Designing a minibinder against a Sphingomonas DUF6950 family protein

The starting design is a 63-residue minibinder that rests two helices and their connecting loop against a DUF6950 family protein from Sphingomonas. All structures and binding effects described here are computed, not measured.

Target sequence: MTALGEFLRNAALDRSPWNCSTMPADWCMSLGFPDFAAQWRGIVDPAECEAAPAEAGGLAILWARGIADGLDEATAPFMPGDIGVISLYGFEGGGIYTGDKWALRRPRGVVCSQIPDSAIIAAWRPWAR

Starting binder: SKEEKKEDKAVLDLVDILAEYPTEPKEGYKIIDKLIEKLKEAGKDKLVEQVKEKVKKFFKENN

This is the structural model for those sequences.
Amino acid sequence: MTALGEFLRNAALDRSPWNCSTMPADWCMSLGFPDFAAQWRGIVDPAECEAAPAEAGGLAILWARGIADGLDEATAPFMPGDIGVISLYGFEGGGIYTGDKWALRRPRGVVCSQIPDSAIIAAWRPWAR
Amino acid sequence: SKEEKKEDKAVLDLVDILAEYPTEPKEGYKIIDKLIEKLKEAGKDKLVEQVKEKVKKFFKENN
Repeated sequence: MTALGEFLRNAALDRSPWNCSTMPADWCMSLGFPDFAAQWRGIVDPAECEAAPAEAGGLAILWARGIADGLDEATAPFMPGDIGVISLYGFEGGGIYTGDKWALRRPRGVVCSQIPDSAIIAAWRPWAR
Repeated sequence: SKEEKKEDKAVLDLVDILAEYPTEPKEGYKIIDKLIEKLKEAGKDKLVEQVKEKVKKFFKENN
């Protein structure tokens, strides 16, 4: 089992409070990077979790500010372990590319969905430090 | 097209995520309503009906 596979298996069992940034940020931290979501990961109330993205002007802008220059930007074709912001018809969410599908956090675990590359509006590639 | 079908399936998967939010289903449905409006603007009428059918099923199962 790969490190990403192990991480996602553990994330699927995790019932801690979360927002759409927390799982991708935890993945980057597991590889030795700073928590790019440090300033908003504490906003986990479902009724309030959209406040930080809304203030920033979108989830991708929020992530770009938190990442700054700490991770290399990525574009298609993506590689397993890339993190990215998915935008489809007004939905925005954070995910981790698995090599075929994008893993997304859900209330009770993780779902993997095939997402067209055009819906990935921003992505980054964490490398081990 | 192949890309359009992939996009349609992704939309339906996201609706499943949003409708299954057990602690705050009201927030999930708000996002789904906005999604439906965007799909209508894009001329995706068949997909709109599929999304509405999924939401109706979830509402029936949770009432």

The binder's first helix lays Leu14, Ile17 and Leu18 on a hydrophobic patch formed by the target's Leu88, Phe91, Leu104 and Val111. Along the same helix, Glu7, Asp13 and Glu20 make polar links to target Tyr89, Ser113 and Arg106, respectively. The loop reaches target Pro46 and Pro107, and the second helix leans mainly on target Tyr89. Each candidate mutates the reference, meaning the best binder so far, and is compared with it.

What does K6Y+E20D+E24I+K38I do to the starting design? It brings a large predicted loss, with no reliable pose. In the reference, the binder's Glu20 forms a salt bridge with target Arg106, which the shorter aspartate may struggle to reach. Contacts with target Gln114, Pro46 and Tyr89 are also at stake, so no single mutation can be blamed.

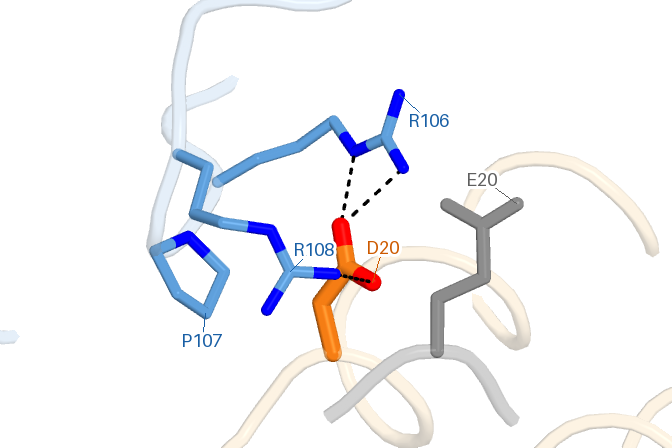
E20D near target Arg106, Pro107 and Arg108, with the old side chain gray, the new one orange and target residues blue. Each close-up shows one of several predicted models, with close polar atoms joined by dashes; a bond that most other predictions lack is treated as absent in the text.

How does L14E+E27F fare? It underperforms badly in silico and cannot be placed with confidence. Binder Leu14 normally lies against target Leu88 and Phe91, where burying a charged glutamate would probably be costly. The simultaneous change at position 27, beside target Ala47, may also contribute.

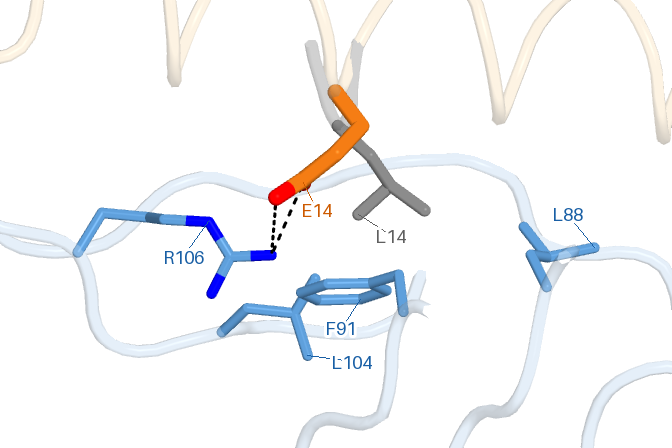
L14E with target Leu88, Phe91, Leu104 and Arg106.

What about L14I alone? The calculation favors it, and it becomes the reference. Isoleucine keeps the contacts with target Leu88 and Phe91, while binder Ile17 now also reaches target Arg106. The side chain remains hydrophobic and equal in size, so its different branching may simply fit better.

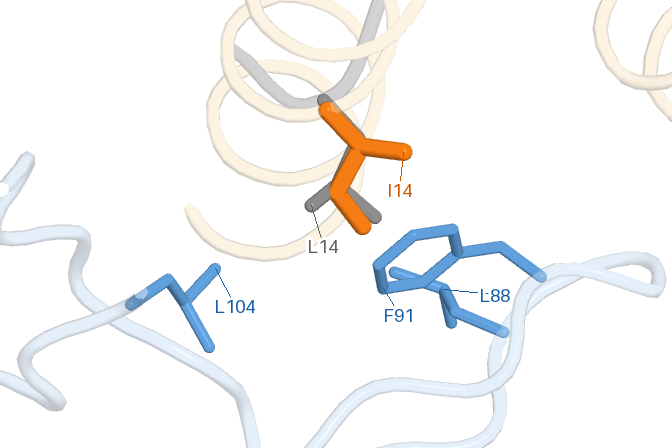
L14I with target Leu88, Phe91 and Leu104.

What follows from A10K+L18N? The candidate is strongly disfavored by the calculation, and its placement is uncertain. Binder Ala10 grazes target Leu88 and residues 113 to 116, perhaps leaving too little room for lysine. Binder Leu18 covers target Phe91, a job poorly suited to polar asparagine. Either mutation could be responsible.

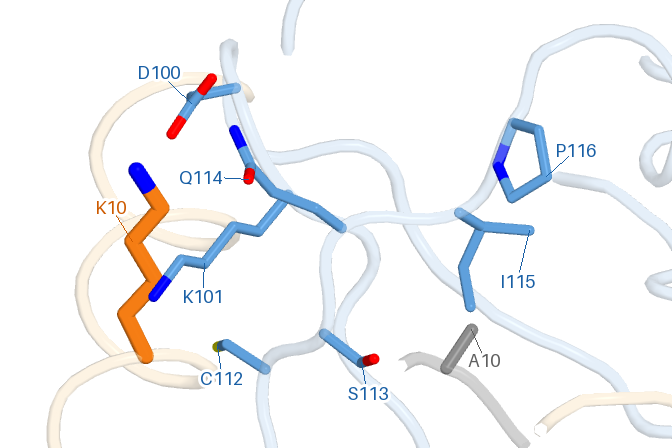
A10K laid onto the earlier design's pose, with target residues including Ser113, Gln114, Ile115 and Pro116.

How does E27Y+K38N compare? Predicted binding is about unchanged, so the reference stays. On the binder's second helix, Tyr27 trades glutamate's contact with target Ala47 for Pro46, Cys49 and Glu50, hydrogen bonding to the last. Binder Asn38 still touches target Tyr89 and bonds to its backbone, but loses Gly90. New hydrogen bonds do not guarantee a gain.

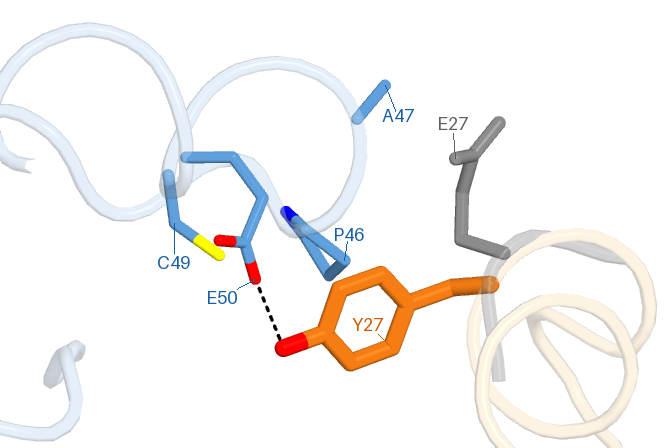
E27Y with target Pro46, Ala47, Cys49 and Glu50.

What happens with E7D+E20K? A steep predicted loss follows, and no dependable pose emerges. Binder Glu7 hydrogen bonds to target Tyr89 and lies against Leu88 and Pro116, contacts that aspartate may be too short to keep. Lysine at position 20 replaces the salt-bridge partner of target Arg106 with a like charge. Both are plausible causes.

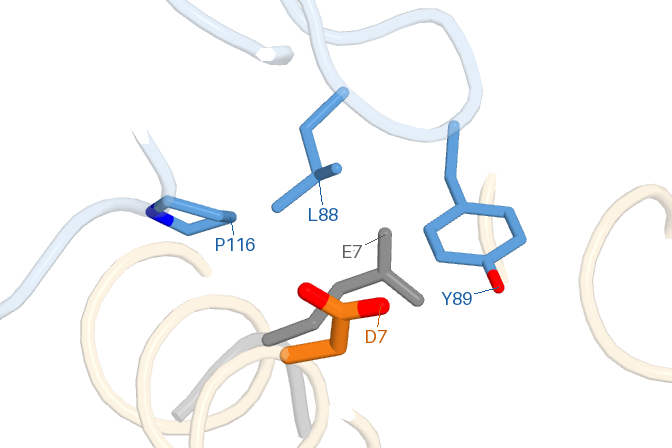
E7D with target Leu88, Tyr89 and Pro116.

Where does K6I+E27D lead? It outperforms the reference in silico and replaces it. Binder Lys6 touched target Gln114, Ile115 and Pro116, whereas Ile6 keeps only Gln114. Binder Asp27 gives up target Ala47, although Pro22 in the binder's loop picks up target Pro46. Both mutated positions lose contacts, so the contacts do not readily explain the gain.

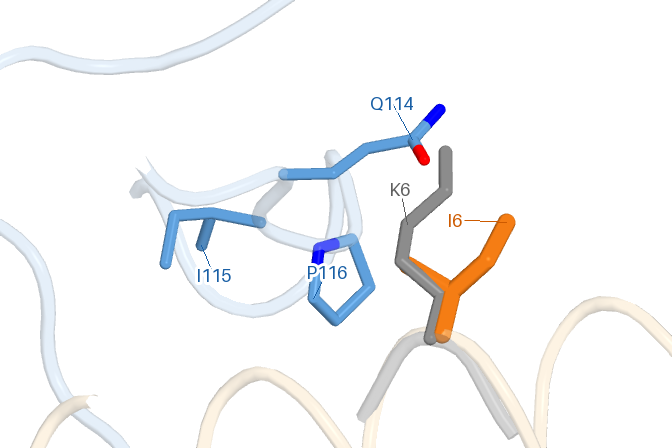
K6I with target Gln114, Ile115 and Pro116.

What is the effect of D13N+D27Y? The calculation finds little difference, and neither mutation is kept. Binder Asn13 preserves the hydrogen bond to target Ser113 and adds contact with Val111, suggesting that this link needs no charge. Binder Tyr27 reaches target Pro46 and Ala47, which aspartate did not.

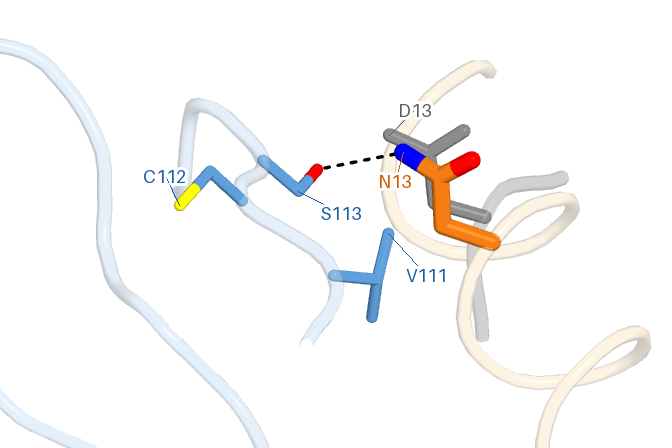
D13N with target Val111, Cys112 and Ser113.

How does I6H+K26W+L35I+A42Y perform? It falls far below the reference in silico, without a trustworthy pose. The candidate alters binder Ile6 beside target Gln114, Leu35 and Ala42 beside target Tyr89, and loop residue Lys26, which has no lasting target contact. The new rings could crowd the interface or disturb the fold, but their effects cannot be separated.

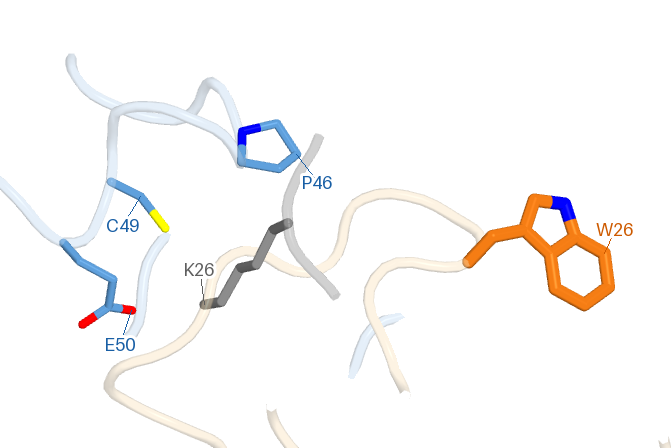
K26W laid onto the earlier design's pose, with target Pro46, Cys49 and Glu50.

What comes of A10S+I14W+K26N+K44F? The predicted loss is large, and the binding arrangement is unresolved. Tryptophan may be too bulky where binder Ile14 meets target Leu88 and Phe91, and serine adds polarity at close-lying position 10. The changes to binder Lys26, without steady contact, and Lys44, at the edge of target Tyr89, further cloud the cause.

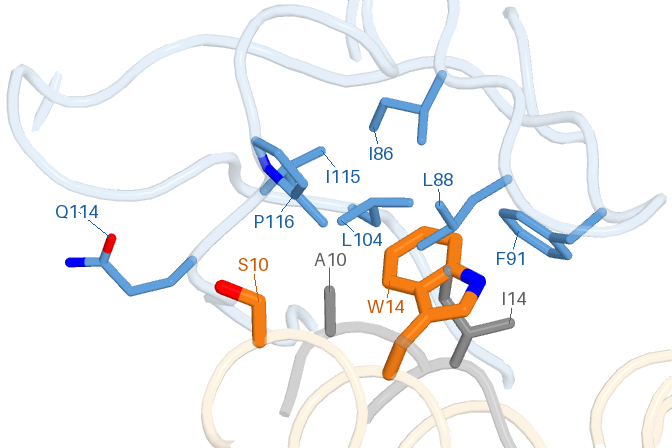
I14W and A10S with target residues including Leu88, Phe91, Leu104 and Ile115.

What does L35M do by itself? It roughly ties with the reference in silico and is set aside. Binder Met35 retains leucine's contact with target Tyr89 and extends to Phe91. A flexible hydrophobic chain seems acceptable against these rings, though the extra reach brings no clear benefit.

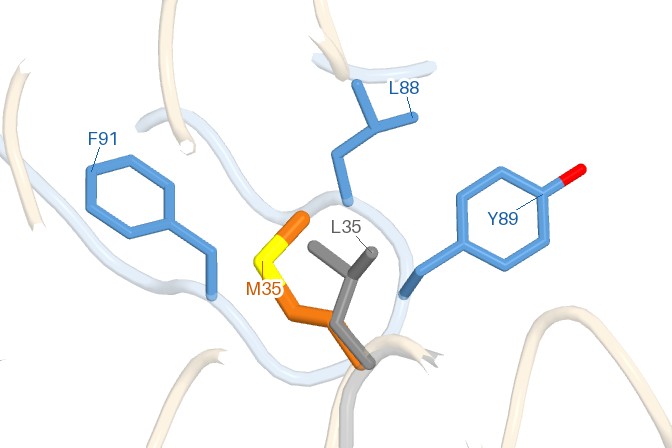
L35M with target Leu88, Tyr89 and Phe91.

And K44M? The calculation disfavors it heavily. Lysine and methionine at this binder loop position both only brush target Tyr89, and binder Glu20 even gains a salt bridge to target Arg108. These contacts leave the loss unexplained.

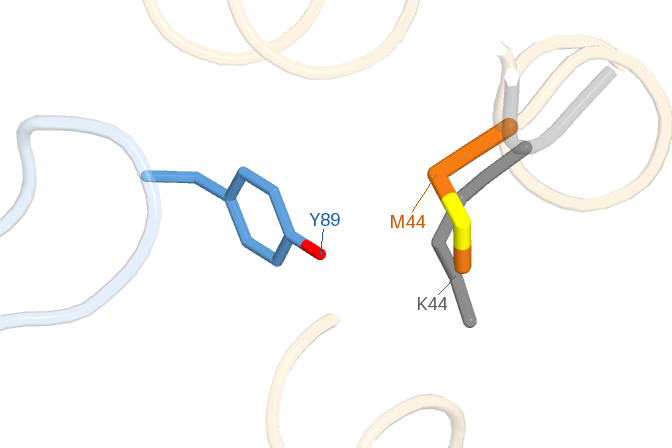
K44M with target Tyr89.

How does T23D+D27Y+L35M+L39A turn out? It delivers a predicted gain, and all four mutations enter the reference. Binder Tyr27 engages target Pro46 and Cys49 and hydrogen bonds to Glu50. Binder Met35 spans target Tyr89 and Phe91, and the smaller Ala39 still touches Tyr89, while position 23 remains without steady contact. Elsewhere, binder Tyr21, Ile31 and Lys34 gain target Trp18, Phe91 and Gly90, respectively, while some contacts lapse, including that of binder Ile14 with target Leu88. The second helix may be settling differently, but no one mutation earns the credit.

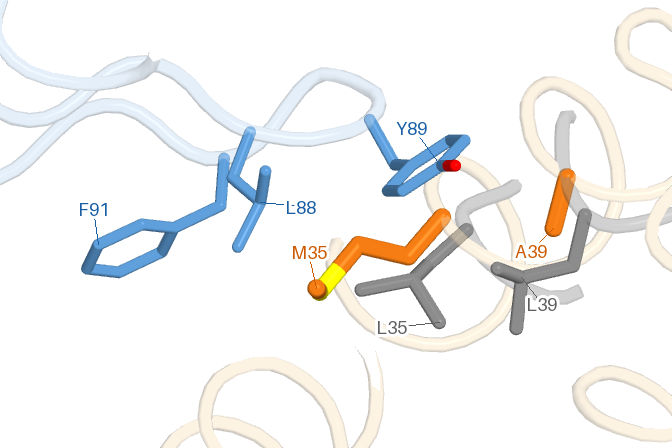
L35M and L39A with target Leu88, Tyr89 and Phe91.

What does A10G change? It causes a severe predicted loss and leaves the pose in doubt. Binder Ala10 only skims target Leu88 and residues 113 to 116, yet removing its methyl group is enough. Glycine may loosen the first helix, leave a gap at the interface, or both.

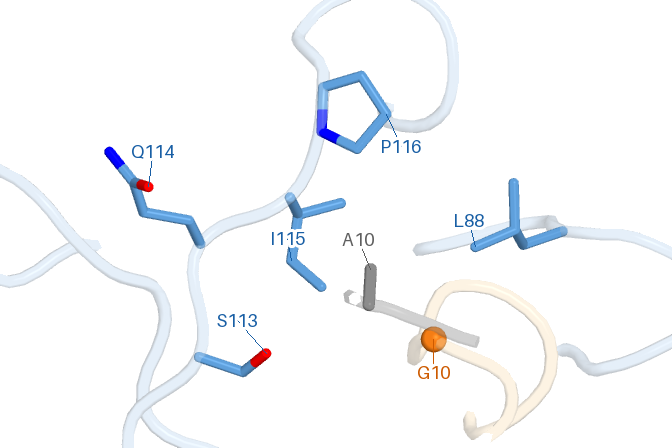
A10G laid onto the earlier design's pose, with target Leu88, Ser113, Gln114, Ile115 and Pro116.

How is D13N+A19L judged? The calculation favors the pair, which is carried forward. Binder Asn13 maintains the hydrogen bond to target Ser113, and Leu19, like the alanine before it, makes no sustained target contact. Binder Ile6, Tyr21 and Lys38 gain target Ile115, Pro46 and Gly90, respectively, while binder Val11 and Lys44 lose target Leu88 and Tyr89. D13N appeared earlier in a neutral pair, so the benefit may be indirect or depend on context.

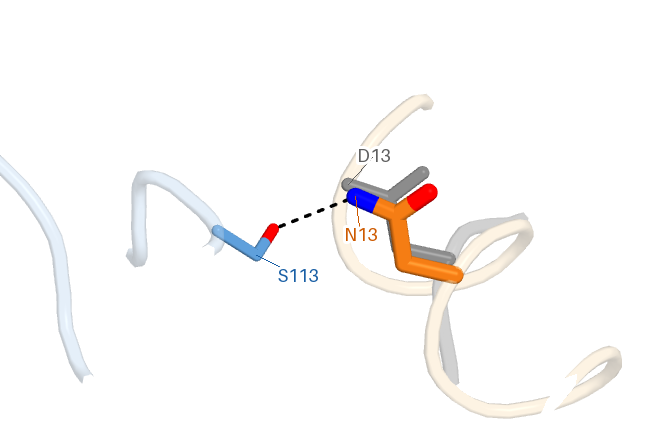
D13N with target Ser113.

What results from E20L+K38Y? It underperforms in silico, and the reference stands. Binder Leu20 lies against target Arg106 and Pro107 but cannot form a salt bridge, while binder Tyr38 keeps lysine's contacts with target Tyr89 and Gly90. The missing charge pair is a likely cause, although the tyrosine cannot be ruled out.

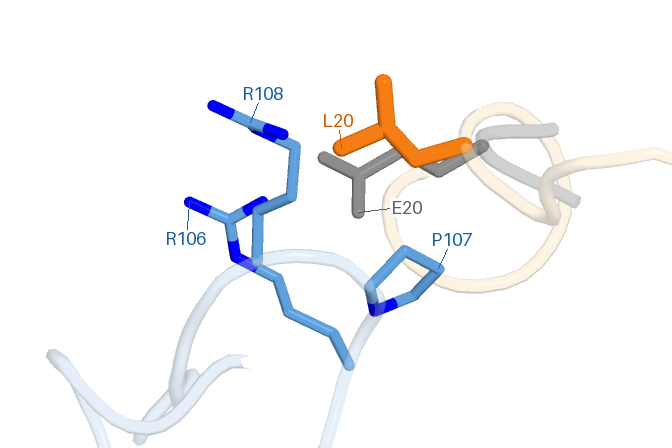
E20L with target Arg106, Pro107 and Arg108.

The best design overall carries K6I+D13N+L14I+A19L+T23D+E27Y+L35M+L39A. It far outperforms the starting design in silico, with a confidently predicted interface.

Final binder: SKEEKIEDKAVLNIVDILLEYPDEPKYGYKIIDKMIEKAKEAGKDKLVEQVKEKVKKFFKENN

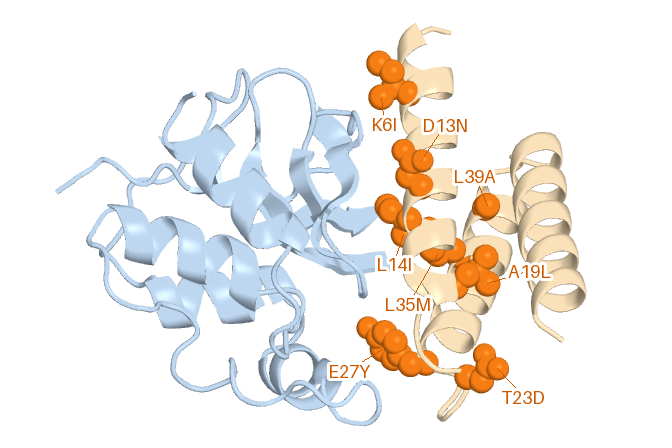
The final complex, with the target pale blue, the binder pale orange and side chains that differ from the start as orange spheres.

For this target, the predictions favor a first helix with medium-sized hydrophobic side chains at binder positions 14, 17 and 18, covering target Phe91, Leu104 and Val111. Isoleucine is preferred to leucine at 14, and alanine to glycine at 10. Around that core, the favored design has Ile6 against target residues 114 to 116, Glu7 bonding to target Tyr89, a hydrogen-bonding side chain at 13 for target Ser113, and Glu20 paired with target Arg106. Every candidate replacing Glu7 or Glu20 shows a predicted loss, though always alongside other mutations.

Beyond that helix, the predictions favor binder Tyr21 and Tyr27 around target Pro46, with Tyr27 also bonding to target Glu50, and hydrophobic Ile31, Met35 and Ala39 along target Phe91 and Tyr89. The clearest mutations to avoid are A10G and K44M, each strongly disfavored alone. More tentatively, the calculations argue against charge or bulk at binder positions 10 and 14, and polarity at 18. Additional contacts alone do not reliably bring a predicted gain.